# Which Mutations Suit a Type 1 Pili Tip Component?

The target is a type 1 pili tip component from Gammaproteobacteria.

Target sequence: MNVKELIASWEKVRSDKQSETEFTLGLSKKDAARVEALVGLYPGMDRNQILSQLITTALDEVERQMPYKPGKKVVSFDELGDPLYEDIGLTPKYLKLLHQYSKQSDKSQHKQQTQ

Starting binder sequence: QRARRRVRHAIVLKLADDGRVFARLFVRPPGALPRDPDDHNFLFESLEEARAYFSALGLPEPFARALRRLQ

In silico complex, binder last:
């Protein structure tokens, strides 16, 4: 989801709460004013929802923009048989770390799922 | 082979243990070098989410092909 789509979603009826893990953030005076202005413009959204969704949108964009670096190994072919190469850049490393931290979250919730 | 003069799309999929799906979309306009494609990365919560996204982009066939390669 991009920023344009995110803003459009704030004009709709609010859905379920999504916050699972809390972080404490220090914002610059400029960014804090921006957030409060958005809270004032969209009364159906609370501050934490706006912040959480902004972070999600930014993380999606970070992922989209991670540079592909082609290695030597062919991992697939397109419809005409031209090769697609493995990525030897940051994306595979990012995905491993993401998987690792997702497993840590699953461990903390294990008792609830087995009961 | 003559279709190389058109924009081509290809998708590579990887499934995670938790059901999440990584997708890389390759976009190859005419004249694109094989090792320098335009690409975009996506993380989805499920294959169904990925299918819906690429269908909405007008790319159901590249997605279906990528899915067959996983199985």
């Amino acid at each position: 989801m991009n920023v344009k789509e995110l803003i459009a979603s704030w004009e709709k009826v609010r859905s379920d709460k999504q916050s699972e893990t809390e972080f404490t953030l220090g914002l610059s005076k400029k960014d804090a004013a921006r957030v409060e202005a958005l809270v004032g413009l969209y009364p159906g959204m609370d501050r934490n929802q706006i912040l959480s969704q902004l972070i999600t949108t930014a993380l999606d964009e970070v992922e989209r923009q991670m540079p592909y670096k082609p290695g030597k190994k062919v991992v697939s072919f397109d419809e005409l048989g031209d090769p697609l190469y493995e990525d030897i850049g940051l994306t595979p490393k990012y995905l491993k770390l993401l998987h690792q931290y997702s497993k840590q979250s699953d461990k903390s919730q294990h008792k609830q799922q087995t009961q | 082979q003559r279709a190389r003069r058109r924009v081509r799309h290809a998708i590579v999929l990887k499934l995670a243990d938790d059901g999440r799906v990584f997708a890389r979309l390759f976009v190859r306009p005419p004249g694109a070098l094989p090792r320098d494609p335009d690409d975009h990365n996506f993380l989805f919560e499920s294959l169904e989410e990925a299918r819906a996204y690429f269908s909405a982009l007008g790319l159901p066939e590249p997605f279906a092909r990528a899915l067959r390669r996983l199985q």

Everything below, structures and outcomes alike, is computed by a structure prediction model, and no experiment has checked it.

## R24N

Take the starting binder as the reference. What happens if Arg24, on its second strand, becomes asparagine, which is shorter and uncharged?

The candidate falls far behind in the prediction, so the reference stays. Arg24 forms a salt bridge with the target's Asp87 and also touches the target's Tyr68. For Asn24 the model gives no pose reliable enough to read contacts from. A likely reason is the loss of a long, positively charged side chain beside an acidic residue.

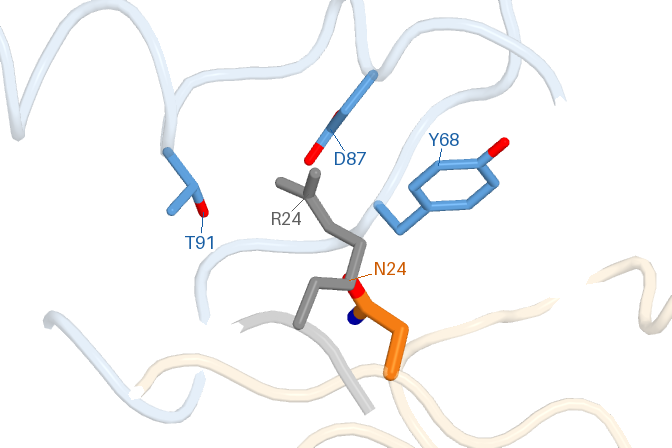
Close-up of R24N with the target's Tyr68, Asp87 and Thr91; the old side chain is gray, the new one orange and the target's residues blue. In every panel, a dashed line is a polar contact in that particular model; the text goes by what most predictions agree on, which may be fewer bonds.

## R35V

Now move to a binder loop. Can Arg35 give way to valine, trading a charged side chain for a small greasy one?

This candidate is a far poorer predicted binder, and the reference is unchanged. Arg35 hydrogen-bonds to the backbone of the target's Pro70 and Gly71 and rests against Pro70 and Tyr85. Again the variant's pose is too uncertain to interpret. Still, valine's side chain cannot hydrogen-bond, which probably matters here.

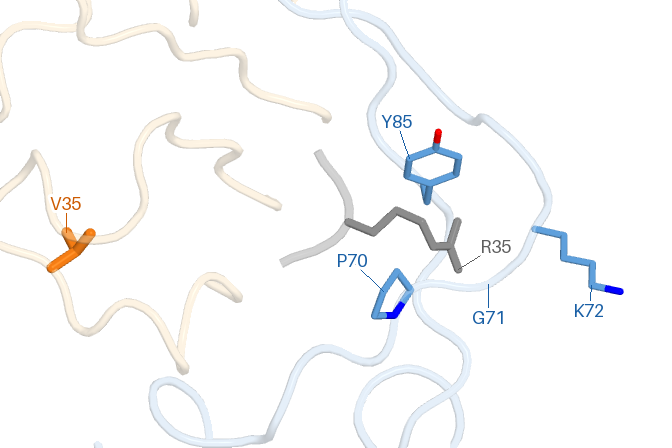
Close-up of R35V, the variant laid onto the earlier design's pose, with the target's Pro70, Gly71, Lys72 and Tyr85.

## D17P

What does the loop residue Asp17 do for the binder, and what if it becomes proline?

The candidate comes out ahead in the prediction and becomes the new reference. Asp17 touches only the target's His99, whereas Pro17 reaches both His99 and Leu98. An uncharged, nonpolar side chain plausibly sits better beside a leucine than an acid does. Contacts shift elsewhere too: the binder's Arg24 gains a hydrogen bond to the backbone of the target's Met66, while its Asn41 loses one there.

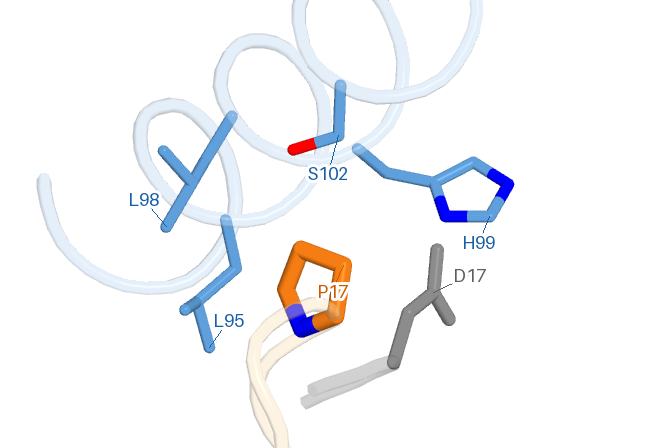
Close-up of D17P, the old binder laid onto the new pose, with the target's Leu95, Leu98, His99 and Ser102.

## K14W/D39E

Two mutations arrive together. On the first strand Lys14 becomes tryptophan, and on the third Asp39 becomes glutamate, which keeps its charge but gains length. Does the pair help?

It does: the candidate is expected to be a stronger binder and is carried forward as the reference. Lys14 touches the target's Leu95; Trp14 covers Thr91 as well. Asp39 only grazes the target's Tyr68, while Glu39 packs against it and hydrogen-bonds to its backbone. A large aromatic surface and a longer acid may each contribute, but nothing here separates their shares.

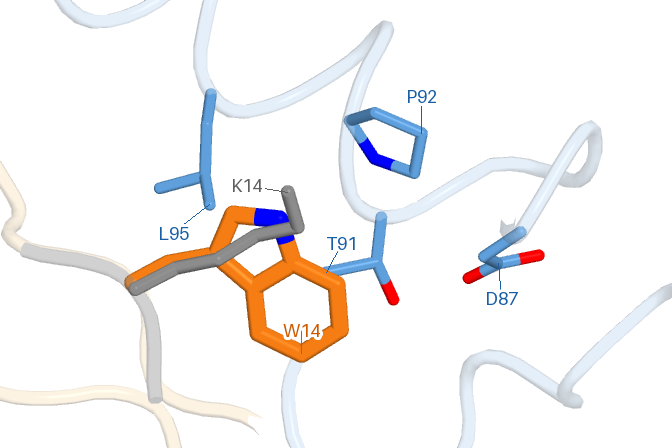
Close-up of K14W with the target's Asp87, Thr91, Pro92 and Leu95.

## R20A

Suppose Arg20, on the second strand, is cut back to alanine. How much does the binder depend on that side chain?

Heavily, it seems: the candidate is a far weaker predicted binder, and the reference holds. Arg20 makes salt bridges with the target's Asp60 and Glu63; Ala20 has no lasting contact with the target. Losing a positive charge that faces two acids is the likely cause. Nearby, the binder's Trp14 also loses Thr91, and Pro17 loses Leu98.

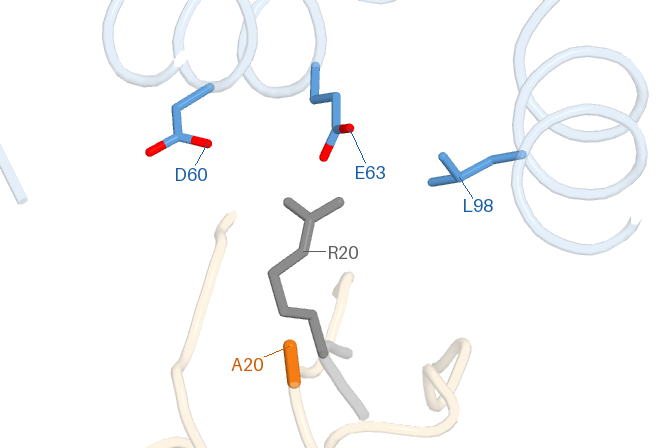
Close-up of R20A with the target's Asp60, Glu63 and Leu98.

## R35K

Return to loop position 35. If the positive charge stays, is lysine as good as arginine?

Not in the prediction, where this candidate comes out behind; the reference remains. Lys35 still touches the target's Pro70 and Tyr85 and still hydrogen-bonds to the backbone of Gly71, but the bond to the backbone of Pro70 is gone. Charge alone therefore seems insufficient, perhaps because arginine's larger polar end can form more hydrogen bonds. The binder's Pro37 also loses its contact with Tyr68.

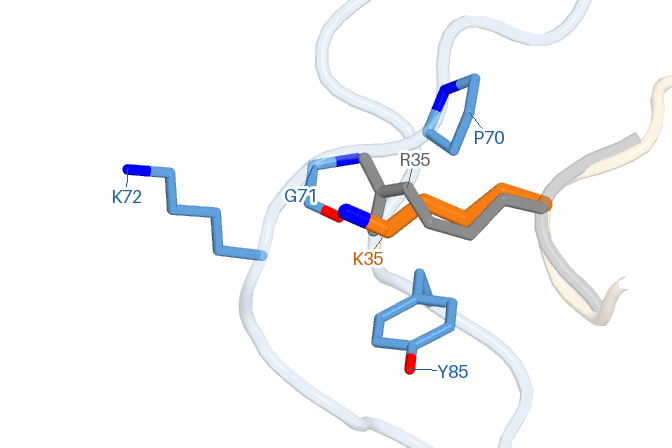
Close-up of R35K with the target's Pro70, Gly71, Lys72 and Tyr85.

## R24K

Ask the same of position 24, on the second strand: what if this arginine becomes lysine?

Here the candidate is a better predicted binder, and it becomes the reference. Lys24 keeps the hydrogen bond to the backbone of the target's Met66 and the contact with Tyr68, yet gives up the salt bridge with Asp87 and a hydrogen bond to Thr91. Its own contacts, then, do not explain the gain. Changes elsewhere may: the binder's Val12 now meets Leu84, Trp14 meets Asp87 and Glu39 meets Pro67.

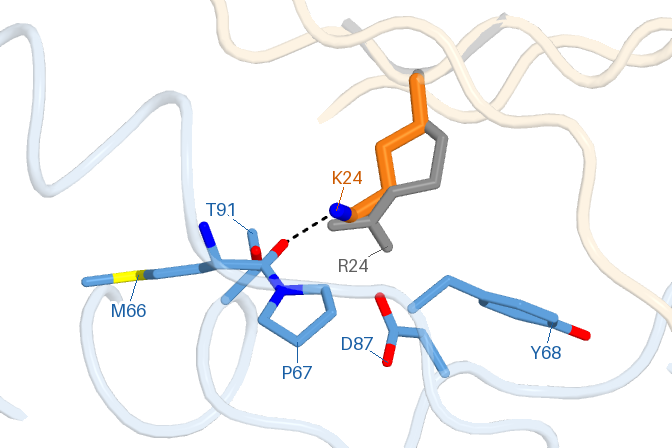
Close-up of R24K with the target's Met66, Pro67, Tyr68, Asp87 and Thr91.

## E45R

What if Glu45, in a loop, has its charge reversed by becoming arginine?

The prediction is essentially level, so the reference is kept. Neither Glu45 nor Arg45 holds any lasting contact with the target, which fits the lack of effect.

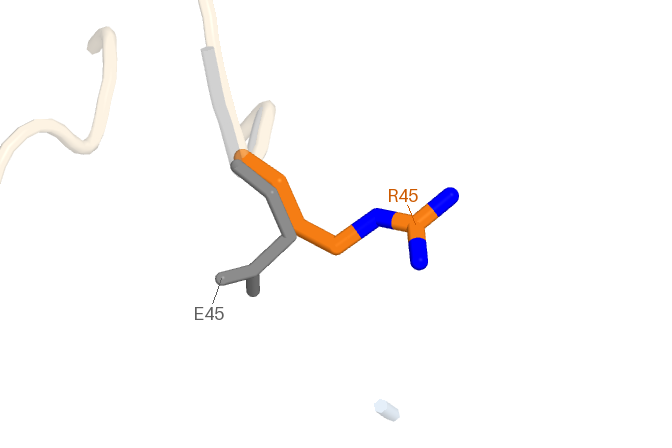
Close-up of E45R, where no target residue is close enough to be drawn.

## A10G/R35Q

Another pair: Ala10 on the first strand becomes glycine, and Arg35 in the loop becomes glutamine, polar but uncharged. Where does that leave the binder?

It leaves a poorer predicted binder, and the reference stands. Ala10 packs against the target's Leu84, and Gly10 hardly meets it. Arg35's hydrogen bonds to the backbone of Pro70 and Gly71 disappear, with Gln35 just brushing Tyr85. Both sites lose contact, so the blame cannot be divided. Lys24 recovers a salt bridge with the target's Asp87, but this does not rescue the candidate.

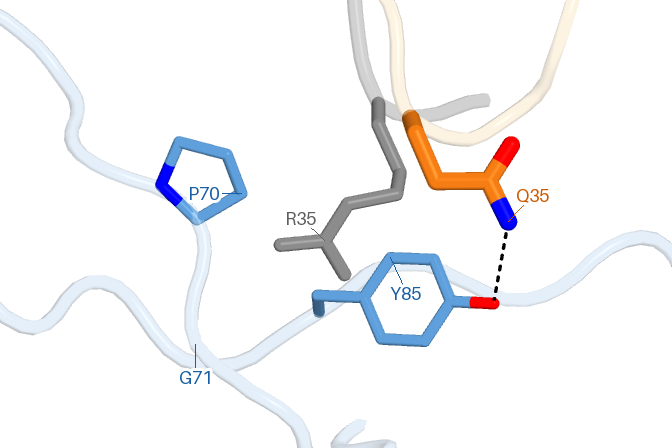
Close-up of R35Q with the target's Pro70, Gly71 and Tyr85.

## F26I/E39R

What if Phe26, on the second strand, becomes isoleucine while Glu39, on the third, becomes arginine?

The candidate is expected to be a weaker binder, and the reference does not change. Phe26 touches the target's Tyr68 and Leu84; Ile26 keeps only Tyr68. Glu39 loses everything it had: its packing on Pro67 and Tyr68 and its hydrogen bond to the backbone of Tyr68. A smaller side chain and a reversed charge could both hurt, and the pair does not tell us which matters more.

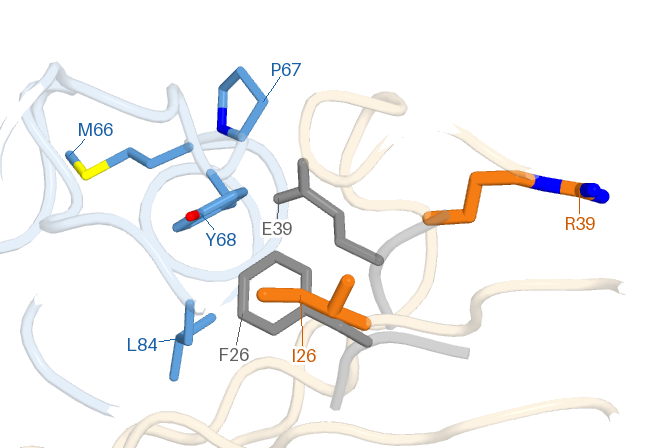
Close-up of F26I/E39R with the target's Met66, Pro67, Tyr68 and Leu84.

## R6L

Can Arg6, in a loop near the start of the binder, become leucine?

It can with almost no predicted difference, and the reference is retained. Neither side chain keeps a contact with the target. Some contacts shift elsewhere, including the loss of a hydrogen bond from the binder's His9 backbone to the target's Glu79, but the overall prediction barely responds.

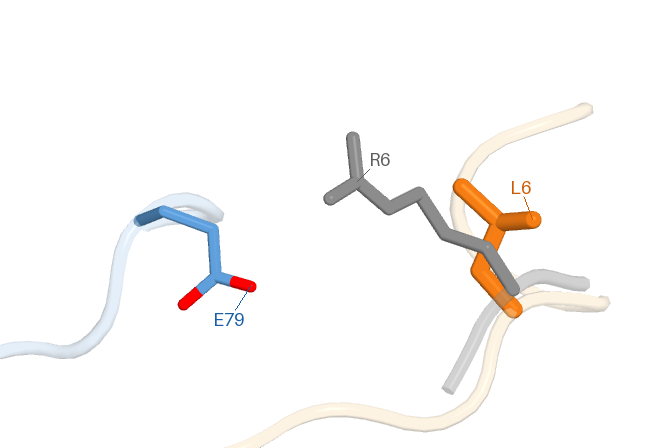
Close-up of R6L with the target's Glu79.

## P17L

Position 17 now holds proline. Would leucine, also nonpolar but more flexible, serve as well?

This candidate comes out behind in the prediction, leaving the reference in place. Pro17 touches the target's Leu98, His99 and Ser102, while Leu17 retains only His99. The hydrogen bond from the neighboring Leu15 backbone to His99 goes too. Being nonpolar is evidently not enough; proline's compact shape may suit this spot better.

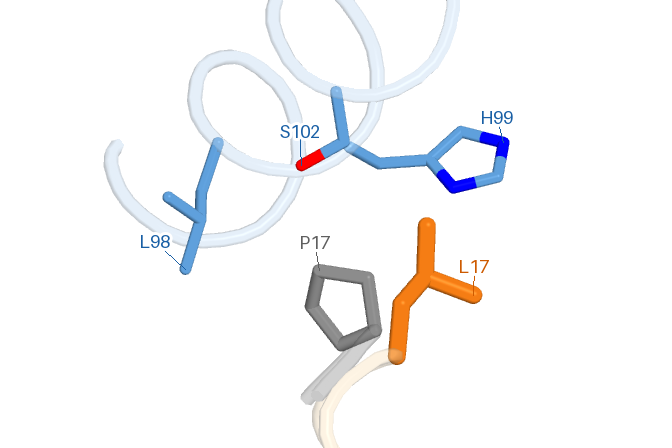
Close-up of P17L with the target's Leu98, His99 and Ser102.

## P30A

What becomes of the binder if Pro30, in a loop, is replaced by alanine?

It becomes a poorer predicted binder, and the reference persists. Yet neither residue has a lasting contact with the target, so the contacts leave this result unexplained.

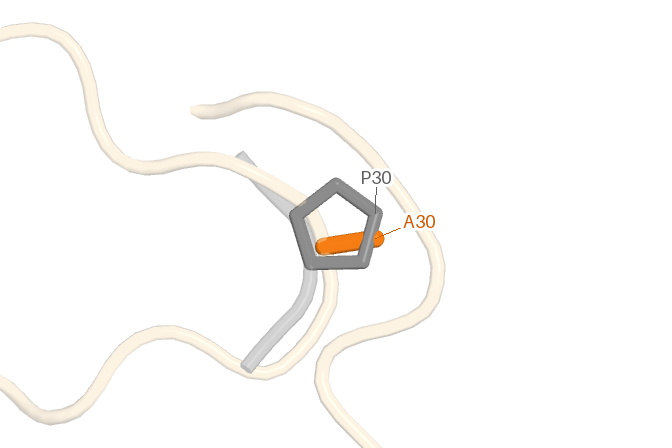
Close-up of P30A, where no target residue is close enough to be drawn.

## P60A

Try the same exchange at Pro60, on the second helix. Does it matter there?

The predictions show practically no difference, and the reference is not replaced. Neither Pro60 nor Ala60 meets the target steadily, in keeping with the flat result.

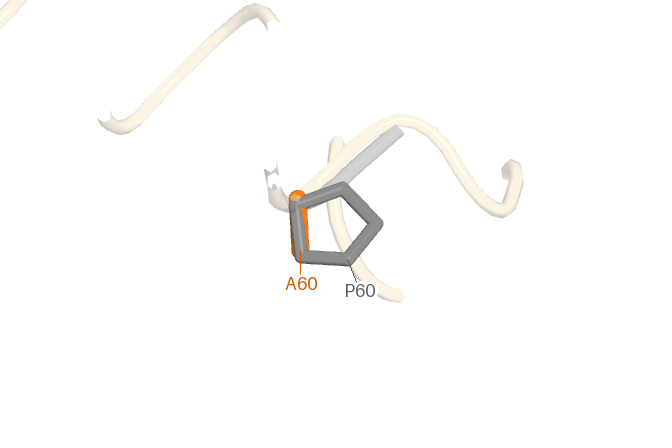
Close-up of P60A, where no target residue is close enough to be drawn.

## R35M/L43I

Next, Arg35 in the loop becomes methionine, long but uncharged, and Leu43 on the third strand becomes isoleucine. How do they fare together?

The candidate is a weaker predicted binder, so the reference carries on. Met35 keeps Tyr85 but loses Pro70 and both backbone hydrogen bonds. Ile43 still touches the target's Glu63 and Arg64, though no longer Asp60. The lost hydrogen bonds are a plausible cause, but the smaller change at 43 could also contribute.

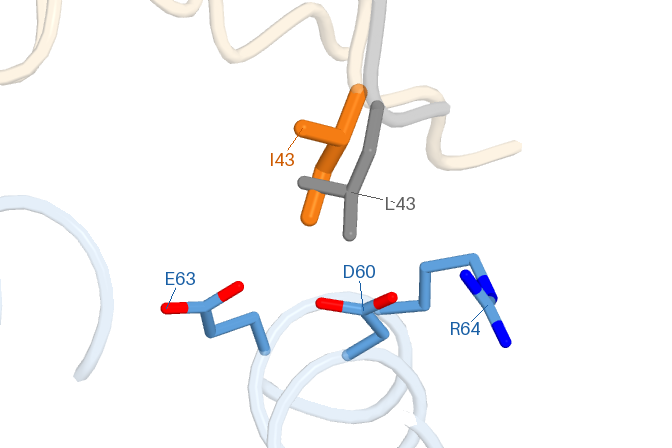
Close-up of L43I with the target's Asp60, Glu63 and Arg64.

## R8K

Finally, does Arg8, on the first strand, tolerate lysine?

The candidate comes out behind, and the reference survives. Arg8 forms salt bridges with the target's Asp78 and Asp82; Lys8 keeps only the one with Asp82. It also loses its packing on Asp78 and Glu79. With the charge unchanged, arginine's broader charged end probably serves two acids better.

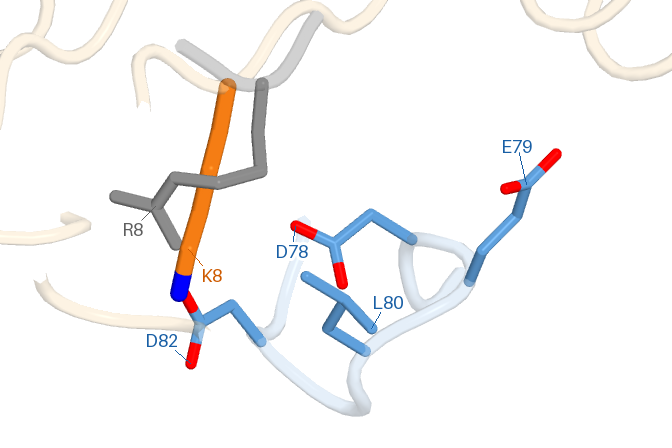
Close-up of R8K with the target's Asp78, Glu79, Leu80 and Asp82.

## The Design That Remains

The best design carries D17P, K14W, D39E and R24K, and is a far better predicted binder than the start.

Final binder sequence: QRARRRVRHAIVLWLAPDGRVFAKLFVRPPGALPRDPDEHNFLFESLEEARAYFSALGLPEPFARALRRLQ

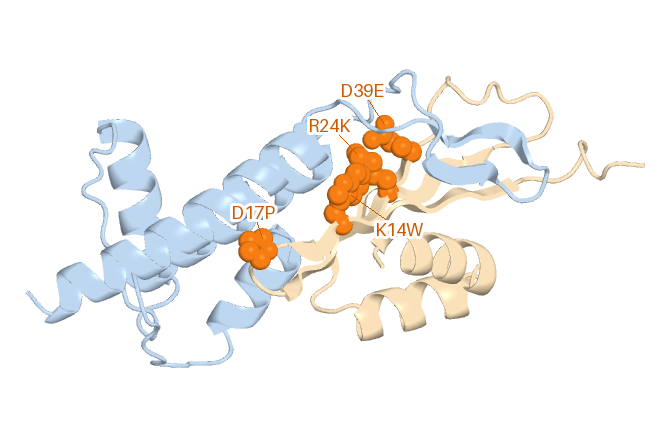
The whole final complex, with the target pale blue, the binder pale orange and the side chains that differ from the start shown as orange spheres.

## What This Target Wants from a Binder

The predictions favor positive charge against the target's acidic patches, but the right kind differs by position. Arginine is favored at 8, facing Asp78 and Asp82, and at 20, facing Asp60 and Glu63, where alanine costs a great deal. At 24, lysine is preferred to arginine, and asparagine does badly.

Position 35 favors arginine, which bonds to the backbone of Pro70 and Gly71. Lysine and valine each fall behind alone; glutamine and methionine do so only in company.

Near Leu98 and His99, proline at 17 is favored over both aspartate and leucine. Tryptophan at 14, over Thr91 and Leu95, and glutamate at 39, beside Tyr68, look promising, but they arrive together and their separate worth is unknown. Keeping Ala10, Phe26 and Leu43 is sensible but unproven, since each is changed only alongside another residue.

What should a designer avoid? Chiefly, removing the positive charge at 20 or 24, or trading away the arginine at 35. Positions 6, 45 and 60 tolerate the one change each receives. Pro30 is a caution: it touches nothing on the target, yet the prediction favors keeping it.